The target was a bacterial acyl carrier protein.

Target sequence: MKGTEREVIRDFIITKIAKNSEHREIADHDDIIEKGMIDSLGIMHLIGYLETTFEMKIGDDEILPENFTSVEAITSFVTQSR

Starting antibody Fv, with VH and VL each numbered sequentially: VH: EVKLEESGGGLVQPGGSMKLSCAASGFDFSKFEMDWVRQSPEKGLEWVAEIEEEPDNYAIHYAESVKGRFTVSRDDSKSSVYLQMNSLRAEDTGIYYCSGGSRRYWGQGTLVTVSA VL: QVVLTQSPGIMSASPGEKVTITCSASSSVLAVYWFQQKPGTSPKLWIYSTDNLESGVPARFRGSGSGTSYSLTISRMEAEDAATYYCQQRSDDTVTFGGGTKLEIK

Predicted complex (target, then binder):
Amino acid sequence: MKGTEREVIRDFIITKIAKNSEHREIADHDDIIEKGMIDSLGIMHLIGYLETTFEMKIGDDEILPENFTSVEAITSFVTQSR
Amino acid sequence: EVKLEESGGGLVQPGGSMKLSCAASGFDFSKFEMDWVRQSPEKGLEWVAEIEEEPDNYAIHYAESVKGRFTVSRDDSKSSVYLQMNSLRAEDTGIYYCSGGSRRYWGQGTLVTVSA
Amino acid sequence: QVVLTQSPGIMSASPGEKVTITCSASSSVLAVYWFQQKPGTSPKLWIYSTDNLESGVPARFRGSGSGTSYSLTISRMEAEDAATYYCQQRSDDTVTFGGGTKLEIK
């Protein structure tokens, strides 16, 4: 399901993580790590946002690159089995 | 710059059919979802349909009011999205907008009038 | 399906007045989006993800809210702000709009 979760995650990354204006638009399947839009510090910031917004706890063993490579990956991670 | 241009509107009788087209430019079309949104004085803005991008296998969602009557499609090689409307009713009358990028971009609209 | 109820349906404001338009959701949503539309033109995205101004939107606009209660605020009304404002949400594979608030200048 493609819903508001995807949209708010995309908007958070654009406005709060990747604010260097060169990335005014991201596609949900773009590899945001490879594009340099987010680094390890940005992932920790994002985790705080996700925990608050989706009322969840993200364990250290879940902080894996494959969960954060794209807006789609992040959305799938936060919406599955929670 | 991003540009969306709708076409194909006009006058049609109830029970008739019509196909709308939308040509897009100024962005990487195949990577973004596209929507149809309509507007009438009675109902204001009303979402009609969405077709997702290629990586989502072009998943489609419809408003309940048009399900079974309308079919959305896209052709990424032409940067175009389409709305096939069948079994048209008077309440389908309105301005039909093509919209993209989660309703960030909007065309100018094409008027559809369903009247006997 | 989530129903969005906007209030008021129509209002007038004098230049310089604070304006608040509300959007109430029938069930909790994660975010609301606001669109501005002037007669004879297409809707424009105005505020996205509840509180982010789209590029080119004057700083006198603000979005706020959570859960079932959201608002668009103009700190000081200007004549160019006269328009119809729609809120929008997405959930359950559908998108819904509020009925609109027509804002007029006195």

All structures and binding effects described here were computed, not measured.

## Design 1

VH E53D and VL R90Y were applied to the starting Fv, the first parent. VH Glu53 had formed a salt bridge with target Lys2 and rested against His29, while VL Arg90 had hydrogen-bonded to the target's Lys2 backbone.

The design came out behind in the prediction and was discarded. VH Asp53 only grazed target His29, and VL Tyr90 kept the main-chain bonds to target Thr4 but not the bond to Lys2. A looser hold on the target's N-terminus may have been responsible, though neither swap was isolated.

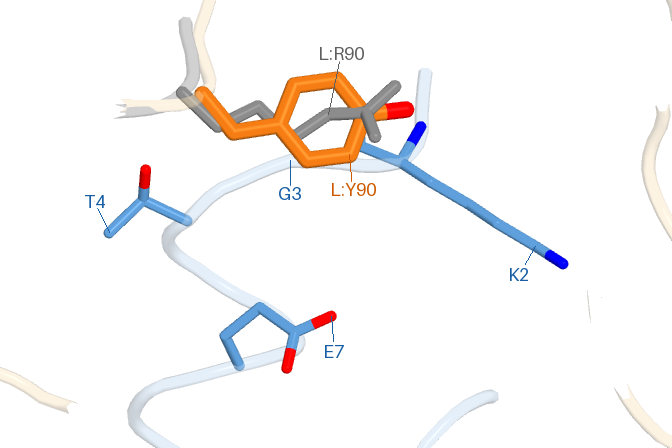
VL R90Y with target Lys2, Gly3, Thr4 and Glu7, showing the old side chain in gray, the new in orange and the target in blue. Only one of the repeated predictions is pictured each time, with dashes for its possible hydrogen bonds; the text goes by what most predictions agree on, which may be fewer bonds.

## Design 2

This design combined VH D56L and VH Y105N. VH Asp56 had made a salt bridge with target Lys2 and a hydrogen bond to His29, close to the like-charged Glu72. VH Tyr105 had brushed target Glu25.

The pair was predicted to impair binding and was dropped. VH Leu56 lay against target His29 and Glu72 without polar bonds, and VH Asn105 made no stable contact. Either a hydrophobic residue among charges or the loss of the aromatic ring could have been the cost.

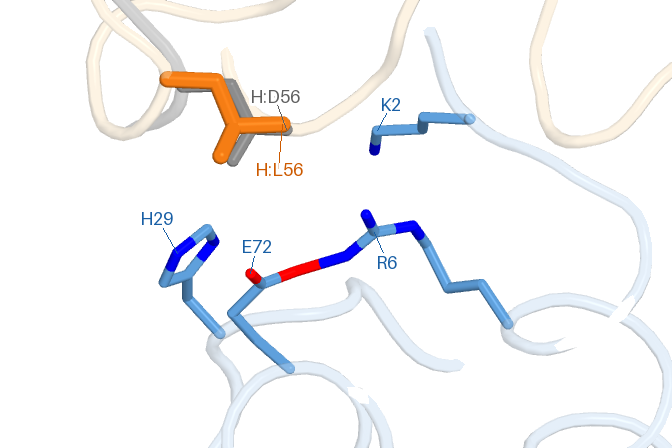
VH D56L with target Lys2, Arg6, His29 and Glu72.

## Design 3

VL Y33K replaced a tyrosine that had both packed against and hydrogen-bonded to target Glu7.

By the score, the design was inferior, so the parent stayed. VL Lys33 formed a salt bridge with target Glu7 but gave up the packing. An ion pair made by a flexible side chain apparently could not replace the ring's broad surface.

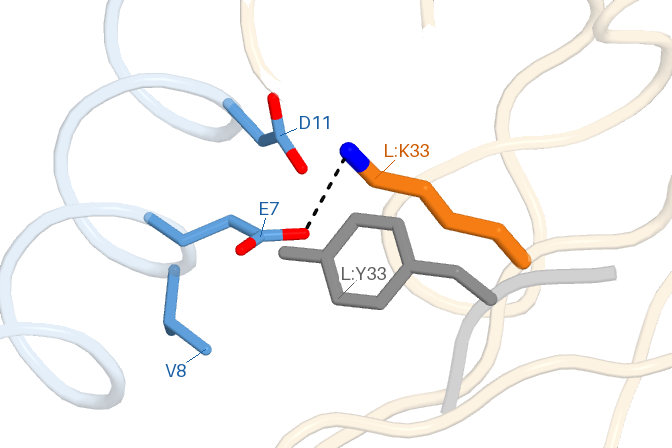
VL Y33K with target Glu7, Val8 and Asp11.

## Design 4

VH F32M, VH P55H and VL S55H were introduced together. VH Phe32 had covered target Glu25, Ile26 and Ala27, VH Pro55 had leaned on target His29, and VL Ser55 had skimmed target Arg24.

The prediction put this design behind, and it was not kept. VH His55 still met target His29, but VH Met32 and VL His55 had no lasting contacts. The vacated patch around target Ile26 was a plausible cause, despite a new hydrogen bond from VL Asn52 to target Lys16.

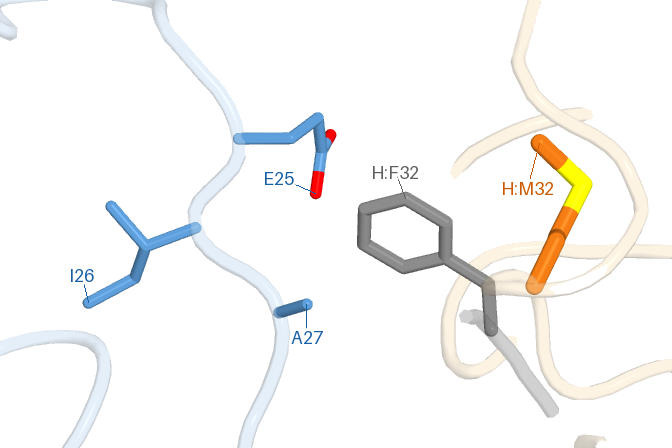
VH F32M with target Glu25, Ile26 and Ala27.

## Design 5

VH S102G and VH R104Y both altered CDR-H3. VH Ser102 had hydrogen-bonded to target Glu7 and Arg10, and VH Arg104 had only just reached target Asp11.

The swaps were predicted to improve binding, and the design became the parent. VH Gly102 and VH Tyr104 made only marginal contacts, with target Arg10 and Glu7 respectively, while VH Glu52 gained a hydrogen bond to the target's Met1 backbone. The local contacts did not explain the gain, which may have reflected a change in how the loop sat.

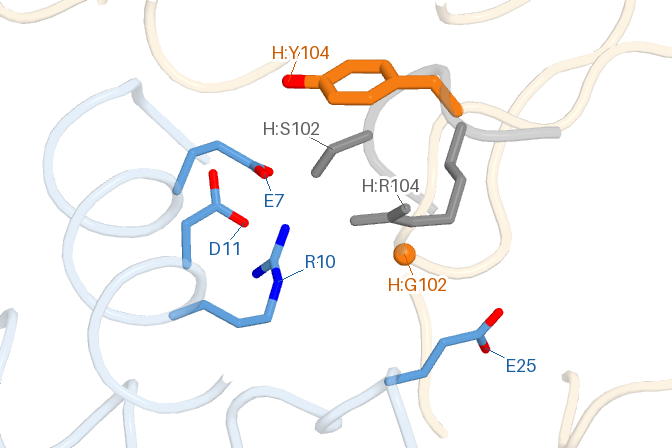
VH R104Y and VH S102G with target Glu7, Arg10, Asp11 and Glu25.

## Design 6

VH E50W exchanged a CDR-H2 glutamate that had lain against target Met1.

This design was inferior to the parent by the score and was set aside. VH Trp50 packed on target Lys2 instead, and VH Trp47, Glu52 and His61 all lost contacts with target Met1. The bulky indole probably displaced the target's N-terminus from the residues that had held it.

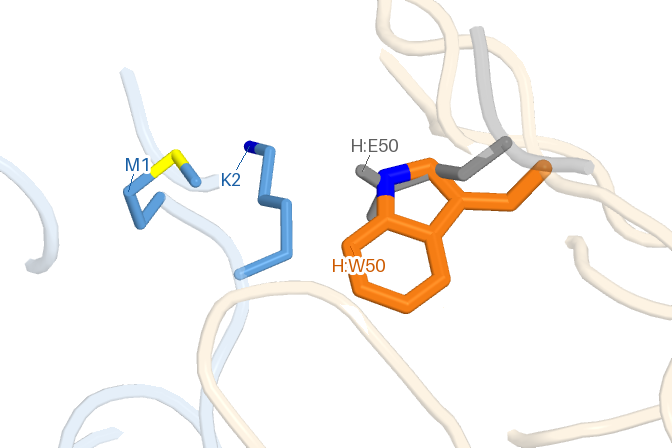
VH E50W with target Met1 and Lys2.

## Design 7

VH R103K was paired with VL A31L. In the parent, VH Arg103 had no consistent target contact, and VL Ala31 lightly touched target Thr4 and Val8.

The design fell far behind in the prediction and was rejected. VH Lys103 formed a salt bridge with target Glu7 but sat near the like-charged Arg10, and VL Leu31 pressed on target Glu7 and Val8. Contacts with target Met1, Glu5 and Ile26 were lost elsewhere, suggesting that repulsion or added bulk had shifted the fit.

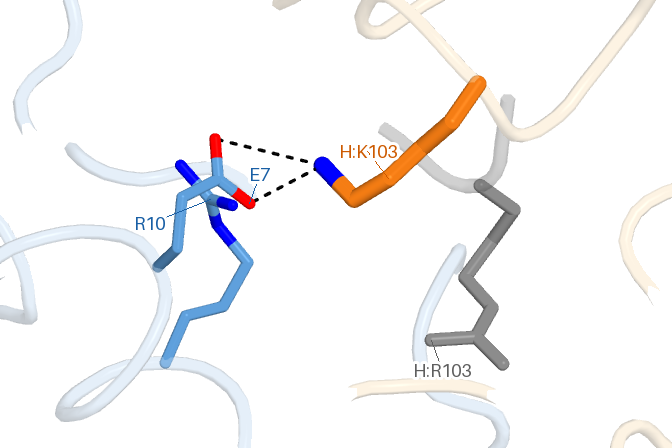
VH R103K with target Glu7 and Arg10, the old binder overlaid on the new pose.

## Design 8

The swaps were VL Y48M, R90N and T94I. VL Tyr48 had packed against target Asp11 and Thr15, VL Arg90 had engaged the target from Lys2 to Thr4, and VL Thr94 had grazed target Met1.

The design was superior by the score, and all three were carried forward. VL Asn90 preserved the bonds to target Lys2 and Thr4 and added packing and a hydrogen bond with Glu7. VL Met48 still touched target Asp11, VL Ile94 stayed peripheral, and VH Glu33 gained a salt bridge with target Arg10. The compact amide may have suited the space between the target's N-terminus and first helix, but the credit could not be divided.

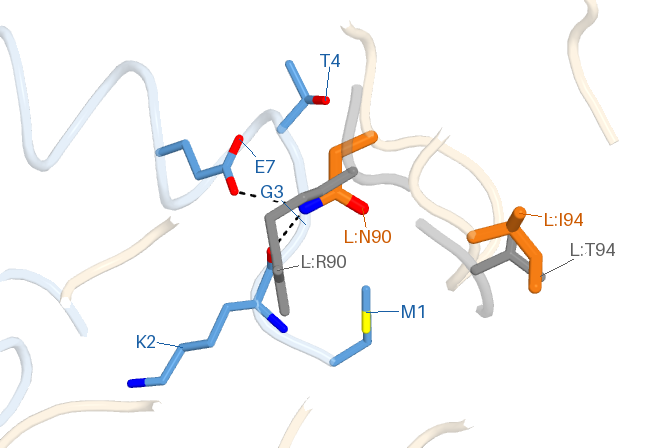
VL R90N and VL T94I with target Met1, Lys2, Gly3, Thr4 and Glu7.

## Design 9

VH E53D was combined with the reversion VH Y104R. VH Glu53 had contacted target Lys2 and His29, and VH Tyr104 had by now settled against target Arg24.

Binding was predicted to be greatly impaired, and the parent was retained. VH Arg104 formed a salt bridge with target Asp11 but left Arg24, and VH Asp53 lost its bridge to target Lys2. VH Glu50 and Glu52 also lost contacts with that lysine. The new ion pair evidently did not offset these losses.

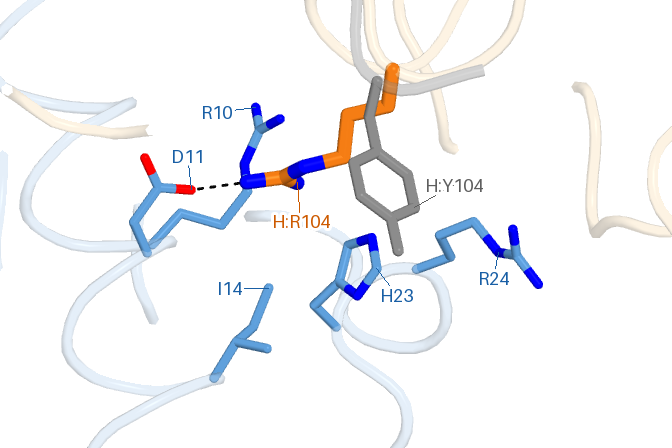
VH Y104R with target Arg10, Asp11, Ile14, His23 and Arg24.

## Design 10

VL E54A replaced a CDR-L2 glutamate that had formed a salt bridge with target Arg24.

The design came out ahead in the prediction and became the parent. VL Ala54 made no stable contact. Target Arg24 moved off VH Tyr104 to pack against VH Val2 and Phe27 and to hydrogen-bond with the VH Gly26 backbone. Removing the salt bridge seemed to have freed the arginine for a better site.

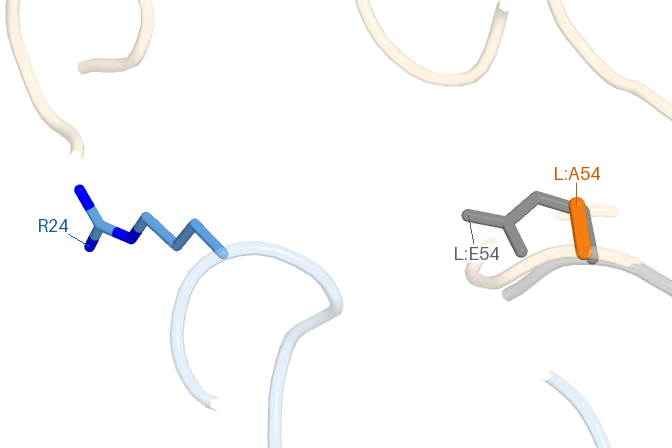
VL E54A with target Arg24.

## Design 11

VH F32A changed a CDR-H1 residue that had packed on target Arg24, Ile26 and Ala27.

By the score, the design was far inferior, and it was discarded. VH Ala32 did not reach the target, and VH Val2, Gly26 and Phe27 all lost target Arg24. The phenyl ring therefore appeared both to cover this loop of the target and to help hold the arginine in place.

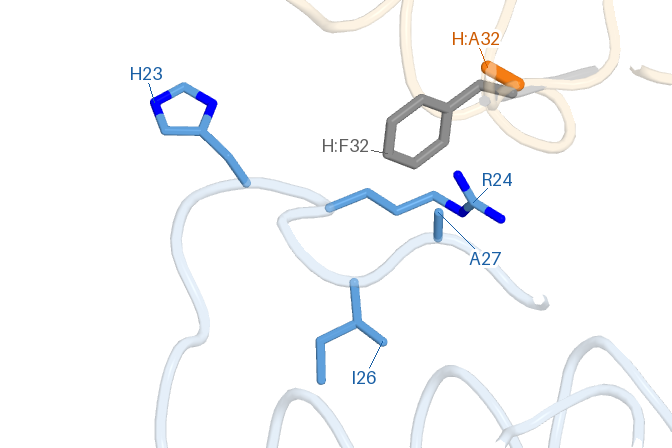
VH F32A with target His23, Arg24, Ile26 and Ala27.

## Design 12

VH F32L was tested with VL S91T. VH Phe32 had the same three partners as before, and VL Ser91 had brushed target Thr4.

These swaps were predicted to impair binding and were dropped. VL Thr91 remained marginal, whereas VH Leu32 made no steady contact and target Arg24 again left its VH site. As with methionine and alanine, a non-aromatic side chain seemed unable to stand in for the ring.

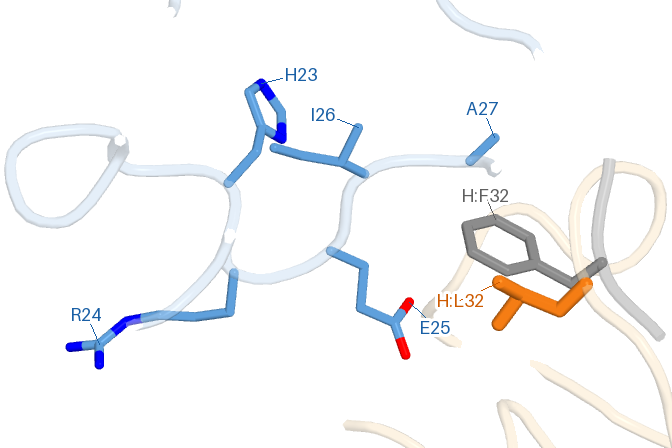
VH F32L with target His23, Arg24, Glu25, Ile26 and Ala27.

## Design 13

This design carried VH E33Q, VH E52D and VL A31L. VH Glu33 had packed on target Lys2 and formed a salt bridge with Arg10. VH Glu52 had bonded to the target's Met1 backbone and lain against Met1 and Lys2. VL Ala31 had skimmed target Thr4 and Val8.

The prediction placed it far behind the parent, which was kept. VH Gln33 and Asp52 retained only their packing on target Lys2, and VL Leu31 met target Val8. Lost charge and reach were plausible causes, as was the leucine, which had also been present in design 7.

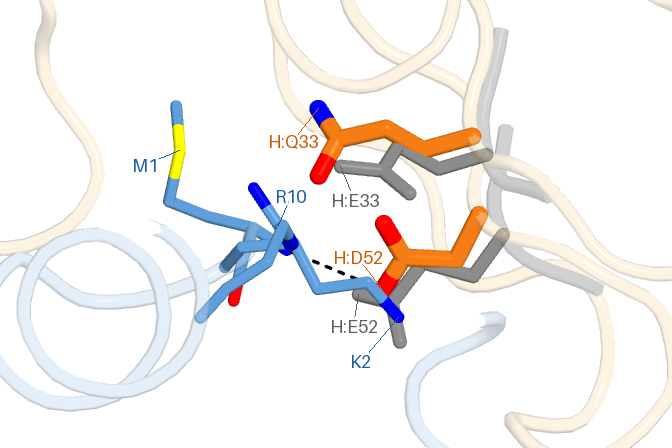
VH E33Q and VH E52D with target Met1, Lys2 and Arg10.

## Design 14

VH E53D was made alone. The glutamate had formed a salt bridge with target Lys2 and packed on His29, near the like-charged Asp28.

Predicted binding was essentially unchanged, and the swap was not adopted. VH Asp53 kept the salt bridge while withdrawing from target His29 and Asp28. Either acid thus seemed adequate, which pointed to the accompanying swaps in designs 1 and 9, although their parents differed.

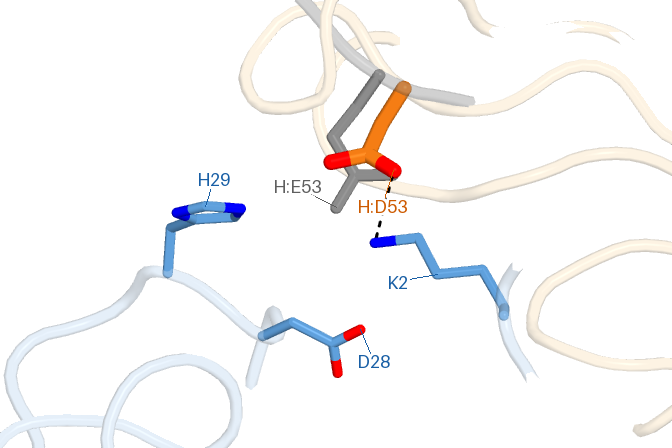
VH E53D with target Lys2, Asp28 and His29.

## Design 15

VH D56S was combined with VL Y33F. VH Asp56 had bonded to target Lys2 and His29, near Glu72. VL Tyr33 had packed against target Glu7 and Asp11 and hydrogen-bonded to both.

The design came out about level in the prediction, and the parent stayed. VH Ser56 made only faint contacts. VL Phe33 still packed on target Glu7, and VL Ser49 picked up a hydrogen bond to target Asp11. Unless the effects cancelled, neither the hydroxyl nor the acid was essential.

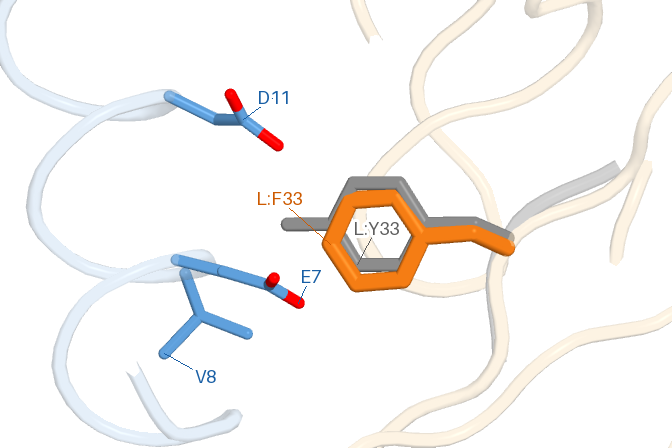
VL Y33F with target Glu7, Val8 and Asp11.

## Design 16

The swaps here were VH G101R and VL S49T. The VH Gly101 backbone had hydrogen-bonded to target Arg10, and VL Ser49 had rested on target Val8.

The design was far inferior by the score and was not kept. VH Arg101 touched target Glu25 and bonded to the Arg24 backbone, but it brought a positive charge close to target Arg10, and Arg24 lost its VH site. VL Thr49 added a contact with target Asp11. Repulsion and crowding by the new arginine were the likelier explanation.

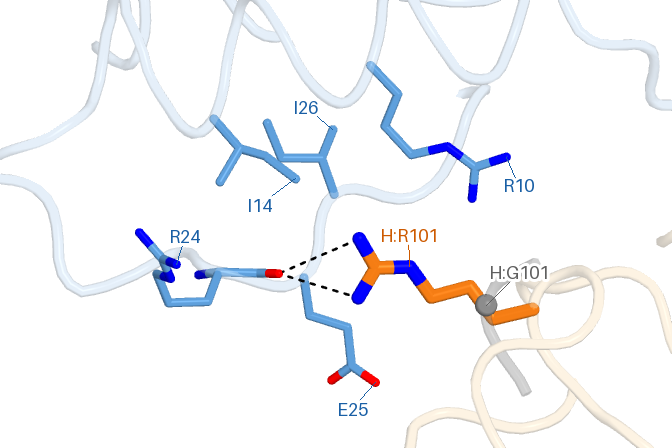
VH G101R with target Arg10, Ile14, Arg24, Glu25 and Ile26.

## Design 17

VH F32W was paired with VH Y105A. VH Phe32 had covered target Arg24, Ile26 and Ala27. VH Tyr105 had packed on target His23 and Arg24 and bonded to the Arg24 backbone.

In the prediction the design came out behind, and it was dropped. VH Trp32 kept all three contacts, while VH Ala105 had none. This suggested that losing the tyrosine was the main cost, though a penalty from the larger ring could not be excluded.

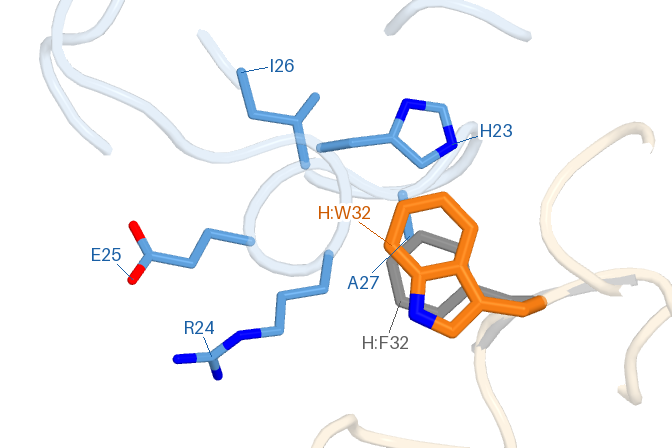
VH F32W with target His23, Arg24, Glu25, Ile26 and Ala27.

## Design 18

VH E50Q, VH Y105P and VL N90Q were introduced together. VH Glu50 had contacted target Met1 and Lys2, VH Tyr105 had engaged target His23 and Arg24, and VL Asn90 had hydrogen-bonded to target Lys2, Thr4 and Glu7.

The combination was predicted to impair binding severely and was rejected. VH Gln50 kept only target Lys2, VH Pro105 made no stable contact, and target Arg24 left its VH site. The longer VL Gln90 lost the bonds to target Lys2 and Glu7. Weakening several anchors at once probably accounted for the large drop.

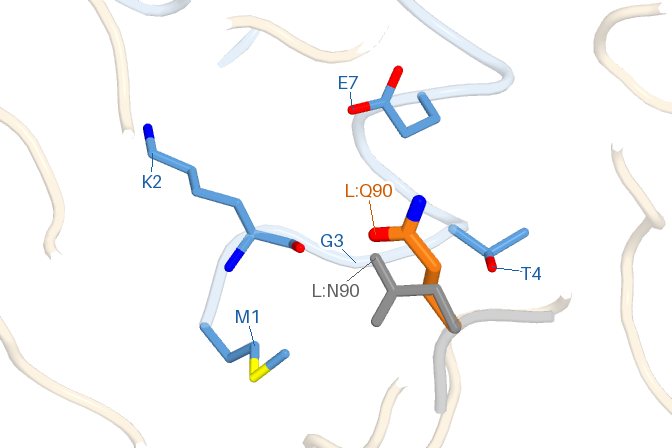
VL N90Q with target Met1, Lys2, Gly3, Thr4 and Glu7.

## Final design and target preferences

Design 10 was the best overall, carrying VH S102G and R104Y with VL Y48M, E54A, R90N and T94I. It was far superior to the starting Fv by the score, and its interface was predicted with confidence.

Final sequence: VH: EVKLEESGGGLVQPGGSMKLSCAASGFDFSKFEMDWVRQSPEKGLEWVAEIEEEPDNYAIHYAESVKGRFTVSRDDSKSSVYLQMNSLRAEDTGIYYCSGGGRYYWGQGTLVTVSA VL: QVVLTQSPGIMSASPGEKVTITCSASSSVLAVYWFQQKPGTSPKLWIMSTDNLASGVPARFRGSGSGTSYSLTISRMEAEDAATYYCQQNSDDIVTFGGGTKLEIK

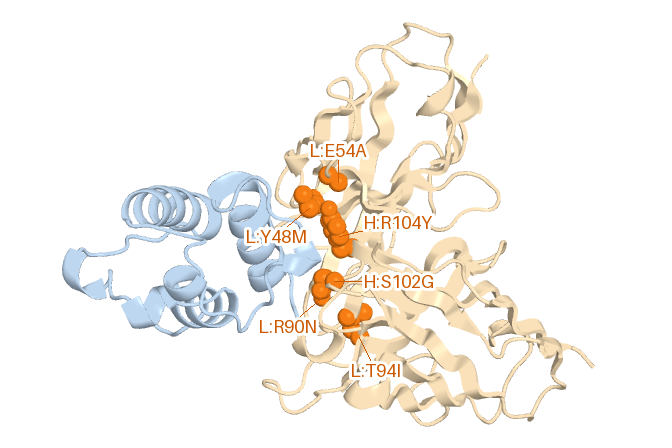
The final complex, with the target in pale blue, the binder in pale orange and side chains that differ from the start as orange spheres.

At the target's N-terminus, the predictions favored glutamates at VH 33, 50 and 52 around Met1 and Lys2, with VH Glu33 also pairing with target Arg10. Either acid served at VH 53, and serine appeared tolerable at VH 56. Along the target's first helix, they favored a short amide at VL 90 and an aromatic ring at VL 33, both against Glu7. Around target His23 to Ala27, they favored aromatic residues at VH 32, 104 and 105, with alanine at VL 54 leaving target Arg24 free to lie against VH Val2 and Phe27. Several of these preferences rested on combined swaps.

The predictions disfavored tryptophan at VH 50 and, less certainly, leucine at VL 31 and a positive charge at VH 101 beside target Arg10. They also disfavored trading aromatic packing for a salt bridge, even against this target's exposed acids.